Mutating a nanobody against 2-deoxy-D-gluconate 3-dehydrogenase

Let's begin with the surface the nanobody covers on this bacterial enzyme, 2-deoxy-D-gluconate 3-dehydrogenase. One helix offers a row of hydrophobic side chains. Beside it runs a strand with its backbone available for hydrogen bonds, and beyond that lies a second helix. Every structure and outcome here is computed, so the effects on binding, however reasonable they look, are predictions and have not been measured.

The target sequence is: MRPDDISPLPLRGGAGGDTASKSGIGGLTKLLACEWAAKGINVNAIAPGYIATNNTAALQADETRNRQIMDRIPAARWGDPQDLGGAAVFLASDAAAYVQGHILAVDGGWLAR

The starting nanobody is: EVQLVESGGGLVQPGRSLTLSCAASGFTFSDYFIGWYRQAPGKQRELVAAIYDVIIANADSVKGRFTISRDNAKNSIYLQMNSLRPEDTALYYCAIEKLRYEDGELVLSPTYWGQGTQVTVSS

This is the structural model for those sequences.
């Protein structure tokens, strides 16, 4: 998701002036976390790596491109949609009670390199 | 036409689990905040959990017991409810939400509600 693809909601150029400068999903996560913490609402994000889905099927089938991707993933595999589910469970759990405004990468180590 | 259809409610004993589903048509979930709200008798509706793209919001009141999830292929969101208590008895709604500034704060403003699904936790 590109920063400019955030919702049909017109966050850019909104009242108050500063939401227009926060076009990225990471910035939105932090803004919502700060605004809503006092309301008892916990806000975090999950940043997926390369996940095997219908939307990535063509890329998975491209032998050259798939090899290039697999070579860059330390875990040496595509993610599964269930890998994201476990992160969502953690973020909803009491174990994450003091985790607020965090962008949790679930990417097999893609961003660590 | 935009439709939100909740299902999965019912009567359950305390300590049991339910999974609520919200199936959407007429729009793509990934373009909107989609949330679960609940309204207990005599109380105002309250946010339980919401999801937008990679962002997940969870109410502290249900943390550790409820988990929101999404299946983009089925254009559906789910609420897994574990360790149910009598105080979780409520009408549960799926809602499409917009972000708005209100009095200098960024708030979620529900724009469309489903009909709701009743959850009753009876000891």
């Amino acid at each position: 998701m590109r920063p400019d693809d955030i919702s049909p909601l017109p966050l850019r150029g909104g009242a108050g002036g500063d939401t227009a400068s926060k076009s990225g999903i990471g910035g939105l996560t932090k803004l919502l976390a700060c605004e809503w913490a006092a309301k008892g609402i916990n806000v975090n994000a999950i940043a997926p790596g390369y996940i095997a889905t219908n939307n990535t099927a063509a890329l998975q089938a491209d032998e050259t491109r798939n090899r290039q991707i697999m070579d860059r993933i330390p875990a040496a595999r595509w993610g599964d949609p269930q890998d994201l589910g476990g992160a969502a469970v953690f973020l909803a759990s009491d174990a994450a009670a003091y985790v607020q405004g965090h962008i949790l990468a679930v990417d097999g180590g893609w961003l660590a390199r | 036409e935009v439709q939100l259809v909740e299902s999965g409610g019912g009567l359950v004993q305390p300590g049991r689990s339910l999974t609520l589903s919200c199936a959407a048509s007429g729009f793509t979930f990934s373009d909107y905040f989609i949330g679960w709200y609940r309204q207990a008798p005599g109380k105002q509706r309250e946010l339980v959990a919401a999801i937008y793209d990679v962002i997940i919001a969870n109410a502290d009141s249900v943390k550790g017991r409820f988990t929101i999830s999404r299946d983009n292929a089925k254009n559906s969101i789910y609420l897994q409810m574990n360790s149910l208590r009598p105080e979780d008895t409520a009408l549960y709604y799926c809602a499409i939400e917009k972000l708005r500034y209100e009095d200098g704060e960024l708030v979620l403003s529900p724009t469309y509600w489903g009909q709701g699904t009743q959850v009753t936790v009876s000891s």

The binder's CDR2 lies along the strand, where its V54, I56 and N58 make backbone hydrogen bonds to target I46, N44 and N42. Side chains from all three CDRs share the helical patch of target I25, L28, L32 and W36, while the framework reaches target V89 and A92. We compare each candidate with the template, meaning the best design so far. Mutations are always in the binder.

We start with Y52R and D53L in CDR2, a pair predicted to be deleterious. Binder Y52 rests against target I25 and L28, whereas arginine only grazes A20 and L28. Position 53 brushes target I25 with either side chain. The likely cost is trading an aromatic ring for a charge beside a hydrophobic patch.

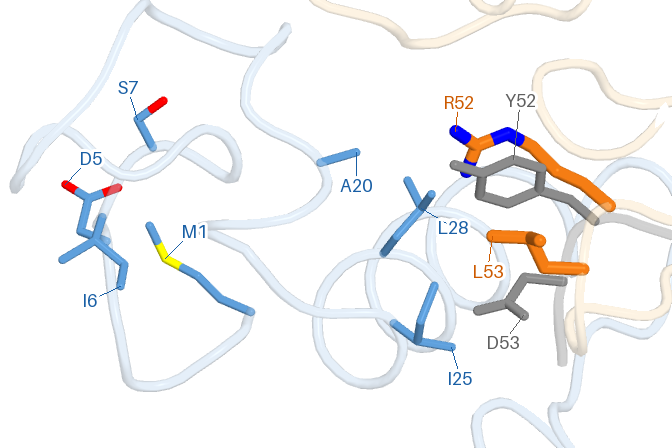
Y52R and D53L near target A20, I25 and L28, with old side chains gray, new ones orange and target residues blue. In every panel, a dashed line is a polar contact in that particular model; the description keeps to bonds found in a majority of the models.

V54D with Y101M is predicted to be strongly deleterious, and the nanobody can no longer be placed reliably. Binder V54 sits against target I25 and I46, while Y101 in CDR3 has no lasting contact. That casts suspicion on the aspartate, since a charge is costly to bury.

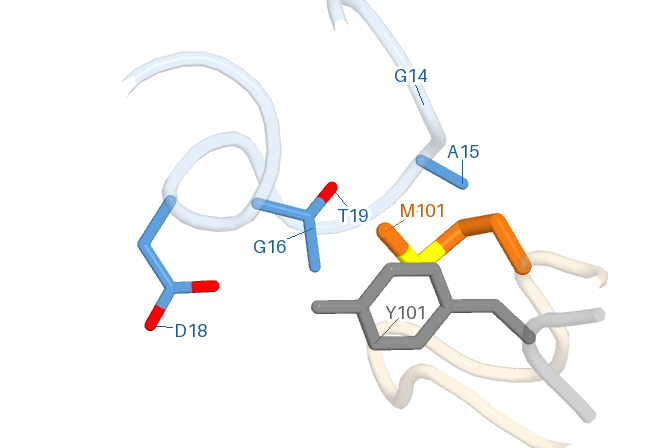
Y101M, overlaid on the template complex, near target G14, A15 and T19.

Next come D31K in CDR1 and E105Y in CDR3, together predicted to be strongly deleterious. No dependable complex emerges. In the template, D31 only skims target S7 and P8, and E105 skims target E35, so the contacts don't explain this result.

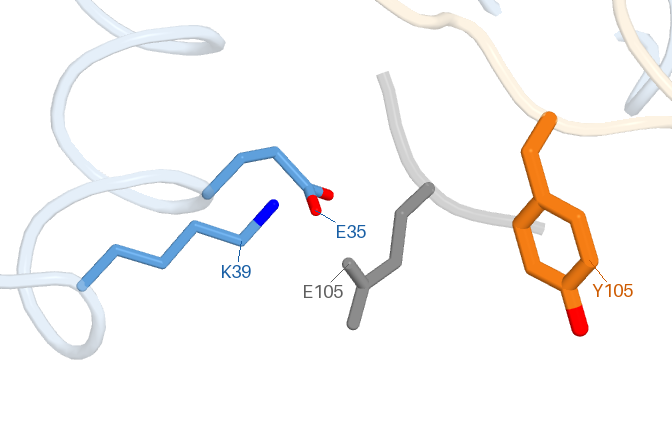
E105Y, overlaid on the template complex, beside target E35 and K39.

Combining I56T with L108I is also predicted to be strongly deleterious, leaving the binding mode uncertain. Binder I56 leans on target I46, and L108 in CDR3 on target W36. Threonine offers less hydrophobic surface and isoleucine branches differently from leucine, so either could spoil a fit.

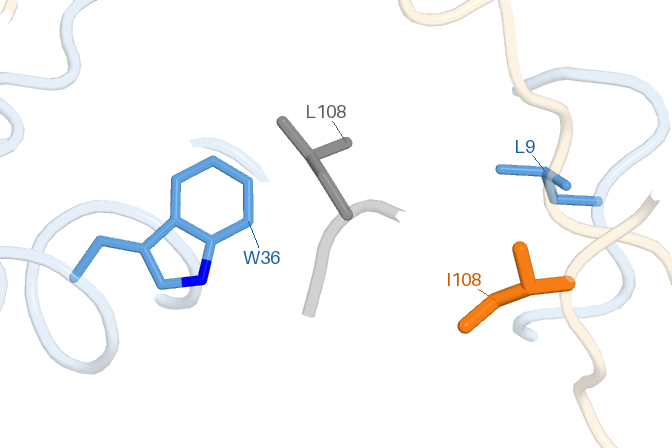
L108I, superimposed on the template complex, near target L9 and W36.

For F33V with Y52D, the prediction is strongly deleterious, with no trustworthy placement. The binder gives up two rings, F33 in CDR1 against target L32 and Y52 against target I25 and L28. A small valine and a charged aspartate probably cover this helix poorly.

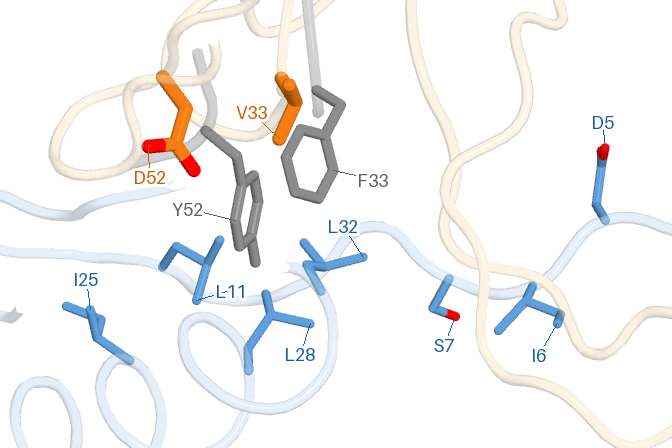
F33V and Y52D with target I25, L28 and L32.

Now take I56N and L106Y, predicted to be strongly deleterious. Asparagine puts a polar amide where isoleucine met target I46. In CDR3, a bulkier tyrosine replaces the leucine lying against target L31 and L32. Either could be responsible, and the new complex is too uncertain to read.

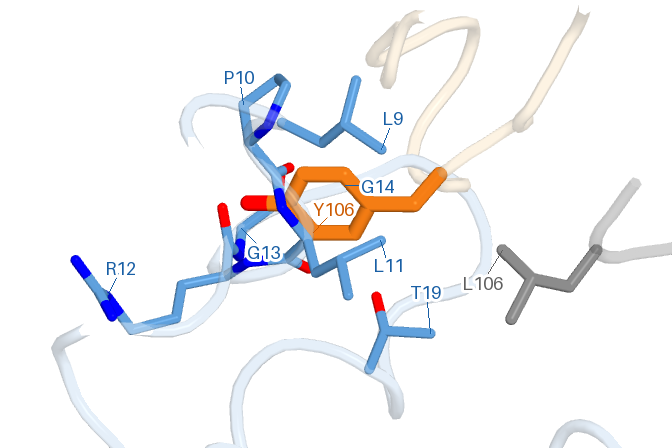
L106Y, overlaid on the template complex, near target L9, P10, L11 and R12.

The candidate carrying Y52L and A57Y is predicted to be strongly deleterious and finds no settled position. Besides removing the ring from target I25 and L28, it enlarges binder A57, which lightly touches target I41, N42 and V43. There may be little room for tyrosine so close to the strand.

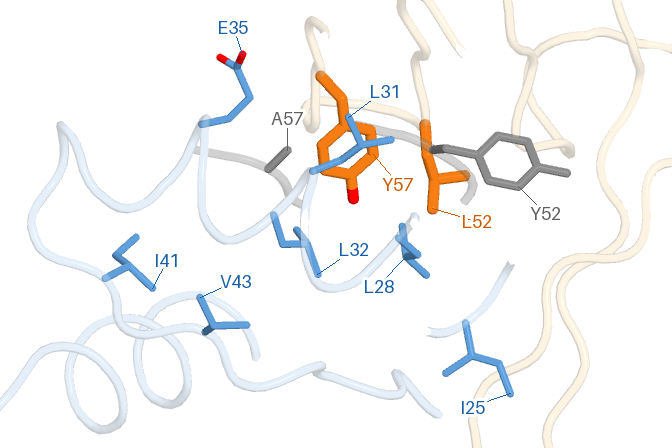
Y52L and A57Y with target I25, L28, I41 and V43.

V54D returns with Y101F, and the pair is predicted to be strongly deleterious, again without a reliable complex. Position 101 had no stable contact and loses only a hydroxyl. This strengthens the inference that aspartate is unwelcome beside target I25 and I46.

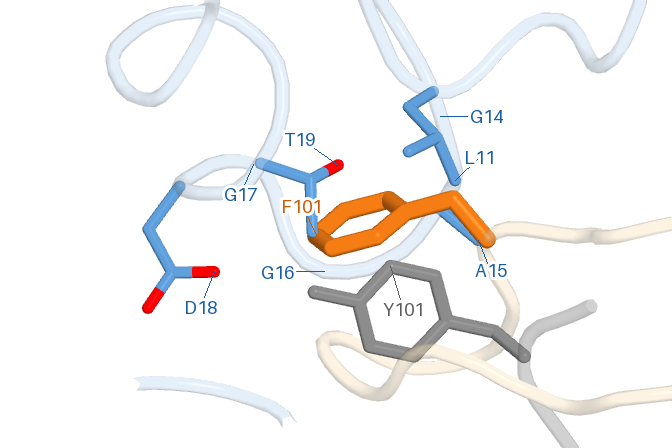
Y101F, superimposed on the template complex, near target L11 and G14 through T19.

Y32V together with I55H is predicted to be strongly deleterious. Binder Y32 in CDR1 lies against target P8, and I55 in CDR2 against target I25 and L28. We have no credible new contacts to inspect, but shrinking one side chain and making the other polar plausibly weakens both patches.

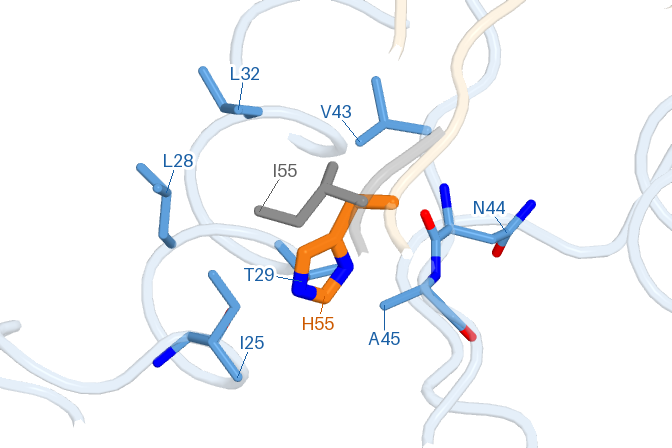
I55H, overlaid on the template complex, among target I25, L28, L32 and V43.

F33W with D53G is predicted to be beneficial. Tryptophan keeps the contact with target L32 and offers a broader ring, while glycine removes an aspartate that just reached target I25. Better coverage, or one less charge near hydrophobic surface, could explain the gain, and we cannot separate them. This candidate replaces the starting design as the template.

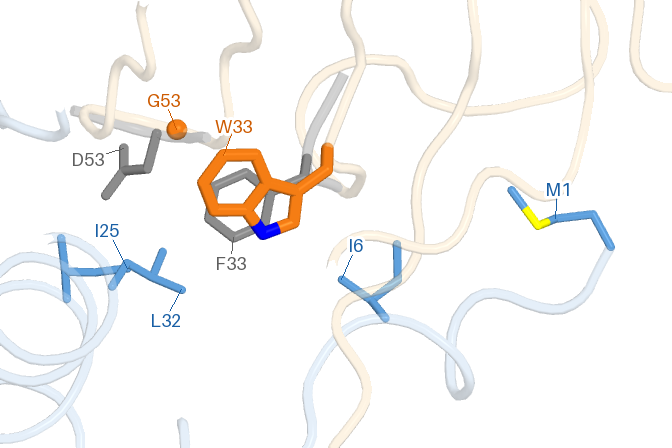
F33W and D53G with target I6, I25 and L32.

On that background, Y52F and Y101F are predicted to be deleterious. The ring at binder position 52 exchanges target L28 for L9, while position 101 still has no steady partner. The tyrosine hydroxyl may help orient the ring toward the helix. The template keeps both tyrosines.

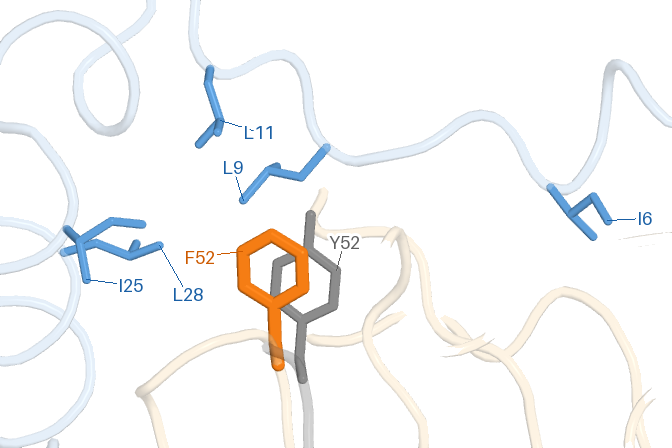
Y52F among target L9, I25 and L28.

Then we have V54T and Y101R, predicted to be beneficial. Threonine, shaped much like valine, keeps the backbone pairing with target I46 and adds a side-chain hydrogen bond to that residue's backbone. Unlike aspartate, it brings no charge. Arginine only grazes target A20. Elsewhere, binder E105 and Y112 pick up target G13 and P3, while L106 loses target L31. The added hydrogen bond is an appealing explanation, but the credit belongs to the pair, and both mutations enter the template.

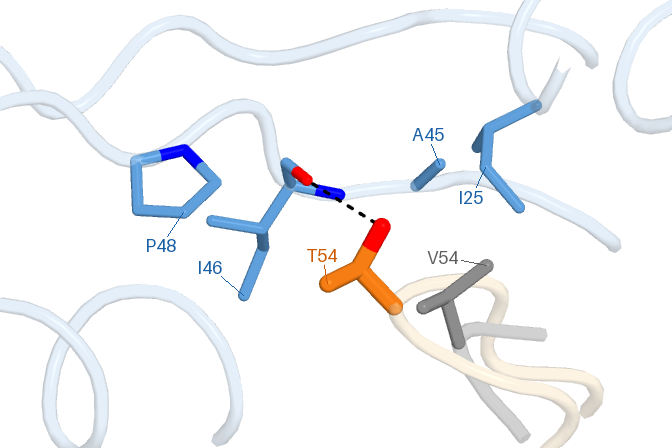
V54T beside target I25, A45, I46 and P48.

The neighbouring CDR3 mutations G104Q and E105T are predicted to be strongly deleterious, with no well-defined complex. Binder G104 has no regular contact, but glycine permits turns that other residues resist. Losing it might reshape the loop, and replacing E105 might cost the contact with target G13.

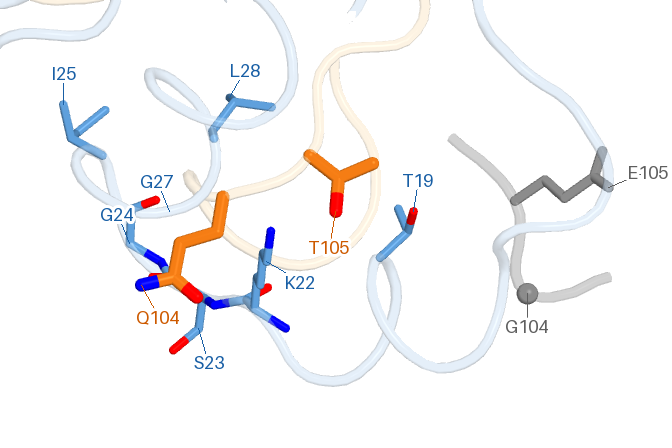
G104Q and E105T, overlaid on the template complex, near target K22, I25 and L28.

N58M with L99E is predicted to be neutral. Methionine preserves the hydrogen bond to target N42, which uses only backbone atoms, and the contact with target A92. In CDR3, glutamate gives up leucine's contact with target L28. The nanobody also shifts: its A57 meets target W36, while its W33, Y37 and L47 leave target W36, P8 and L9. The contacts don't show why this balances out, and the template stays.

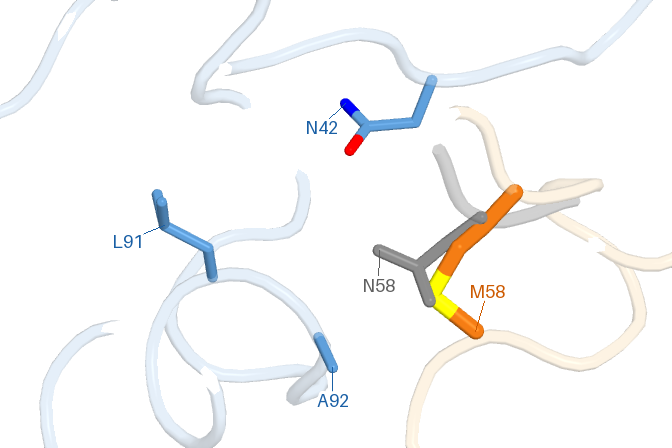
N58M beside target N42, L91 and A92.

With A57D and T111A, the effect is predicted to be strongly deleterious, and the placement becomes unreliable. Aspartate, like tyrosine earlier, may crowd the target strand at I41 to V43. Binder T111 in CDR3 bonds to target D4 through its backbone, which alanine could also do, so position 57 is the likelier cause.

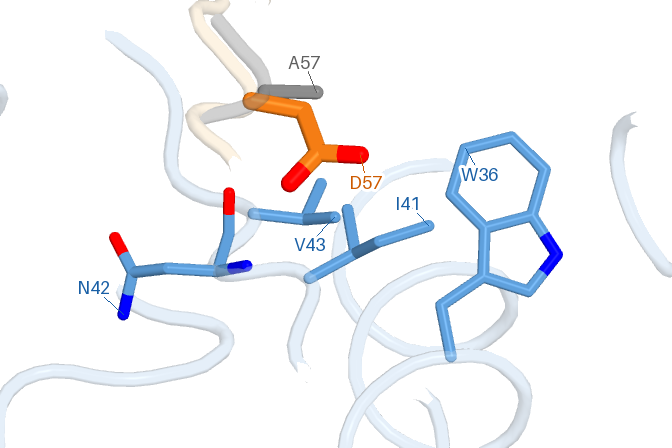
A57D, superimposed on the template complex, near target W36, I41, N42 and V43.

G53I and I56L, both in CDR2, are predicted to be beneficial. Isoleucine settles against target I25, where glycine offered nothing. Leucine keeps the backbone bond to target N44 and the contact with A88 but lets go of I46. As the nanobody moves, its T67 gains target A92 and its L99 gains target L32 and W36, while its W33, Y37 and L47 lose target W36, P8 and L9. Covering I25 may help, although leucine at 53 hardly reached it in an earlier background. Both mutations are carried forward.

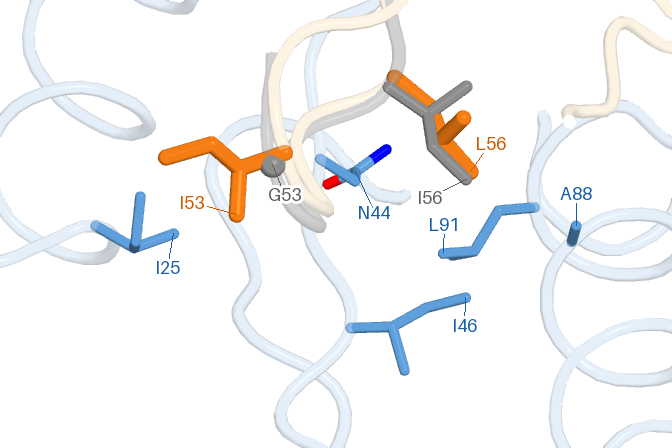
G53I and I56L with target I25, N44, I46 and A88.

I53Y with L106I is predicted to be neutral. Tyrosine only brushes target I25. Isoleucine at 106 stays against target L31 and E35 and swaps L32 for I6, keeping its backbone hydrogen bond to W36 but losing the one to E35. Binder Y52 gains target P8, and L99 gains a backbone bond to target I6. Against that, binder R101 loses a salt bridge to target E35, and R100 approaches the like charge of target R2. The changes seem to cancel, so the template stands.

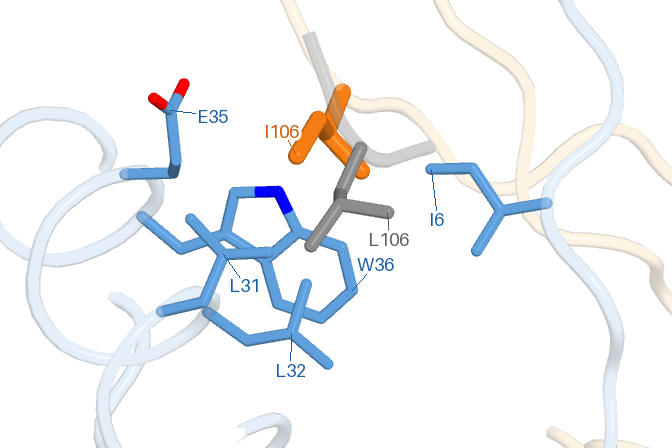
L106I among target I6, L31, L32, E35 and W36.

The best design overall therefore carries F33W, D53I, V54T, I56L and Y101R. Together they are predicted to be strongly beneficial relative to the start, and the interface is modelled with confidence.

Its sequence is: EVQLVESGGGLVQPGRSLTLSCAASGFTFSDYWIGWYRQAPGKQRELVAAIYITILANADSVKGRFTISRDNAKNSIYLQMNSLRPEDTALYYCAIEKLRREDGELVLSPTYWGQGTQVTVSS

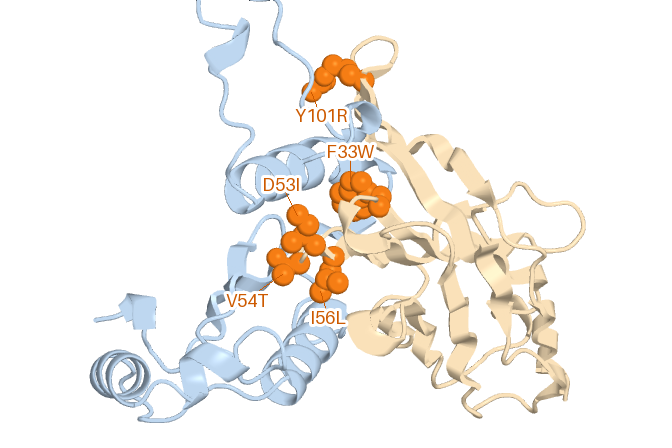
The final complex, with the target pale blue, the binder pale orange and side chains that differ from the start as orange spheres.

So what does this target want? Since mutations came in pairs, individual preferences remain inferences. The predictions favor a backbone paired along the target strand through binder positions 54, 56 and 58, extended by framework D60 at target G40, with K63, G64 and T67 around the end of the second helix. They favor a compact, uncharged threonine or valine at 54, leucine or isoleucine at 56, and a small residue at 57. Position 58 appears more permissive.

Over the hydrophobic helix, they favor an aromatic ring at 33, tyrosine at 52, and aliphatic side chains at 53, 55, 106 and 108, with some latitude at 53 and 99. Charges suit the helix's far end, where binder R101 and E105 pair with target E35 and K39 in the final model. The predictions argue against aspartate at 54, polar residues at 55 or 56, bulk or charge at 57, shrinking the aromatics, and disturbing the binder's G104 and E105.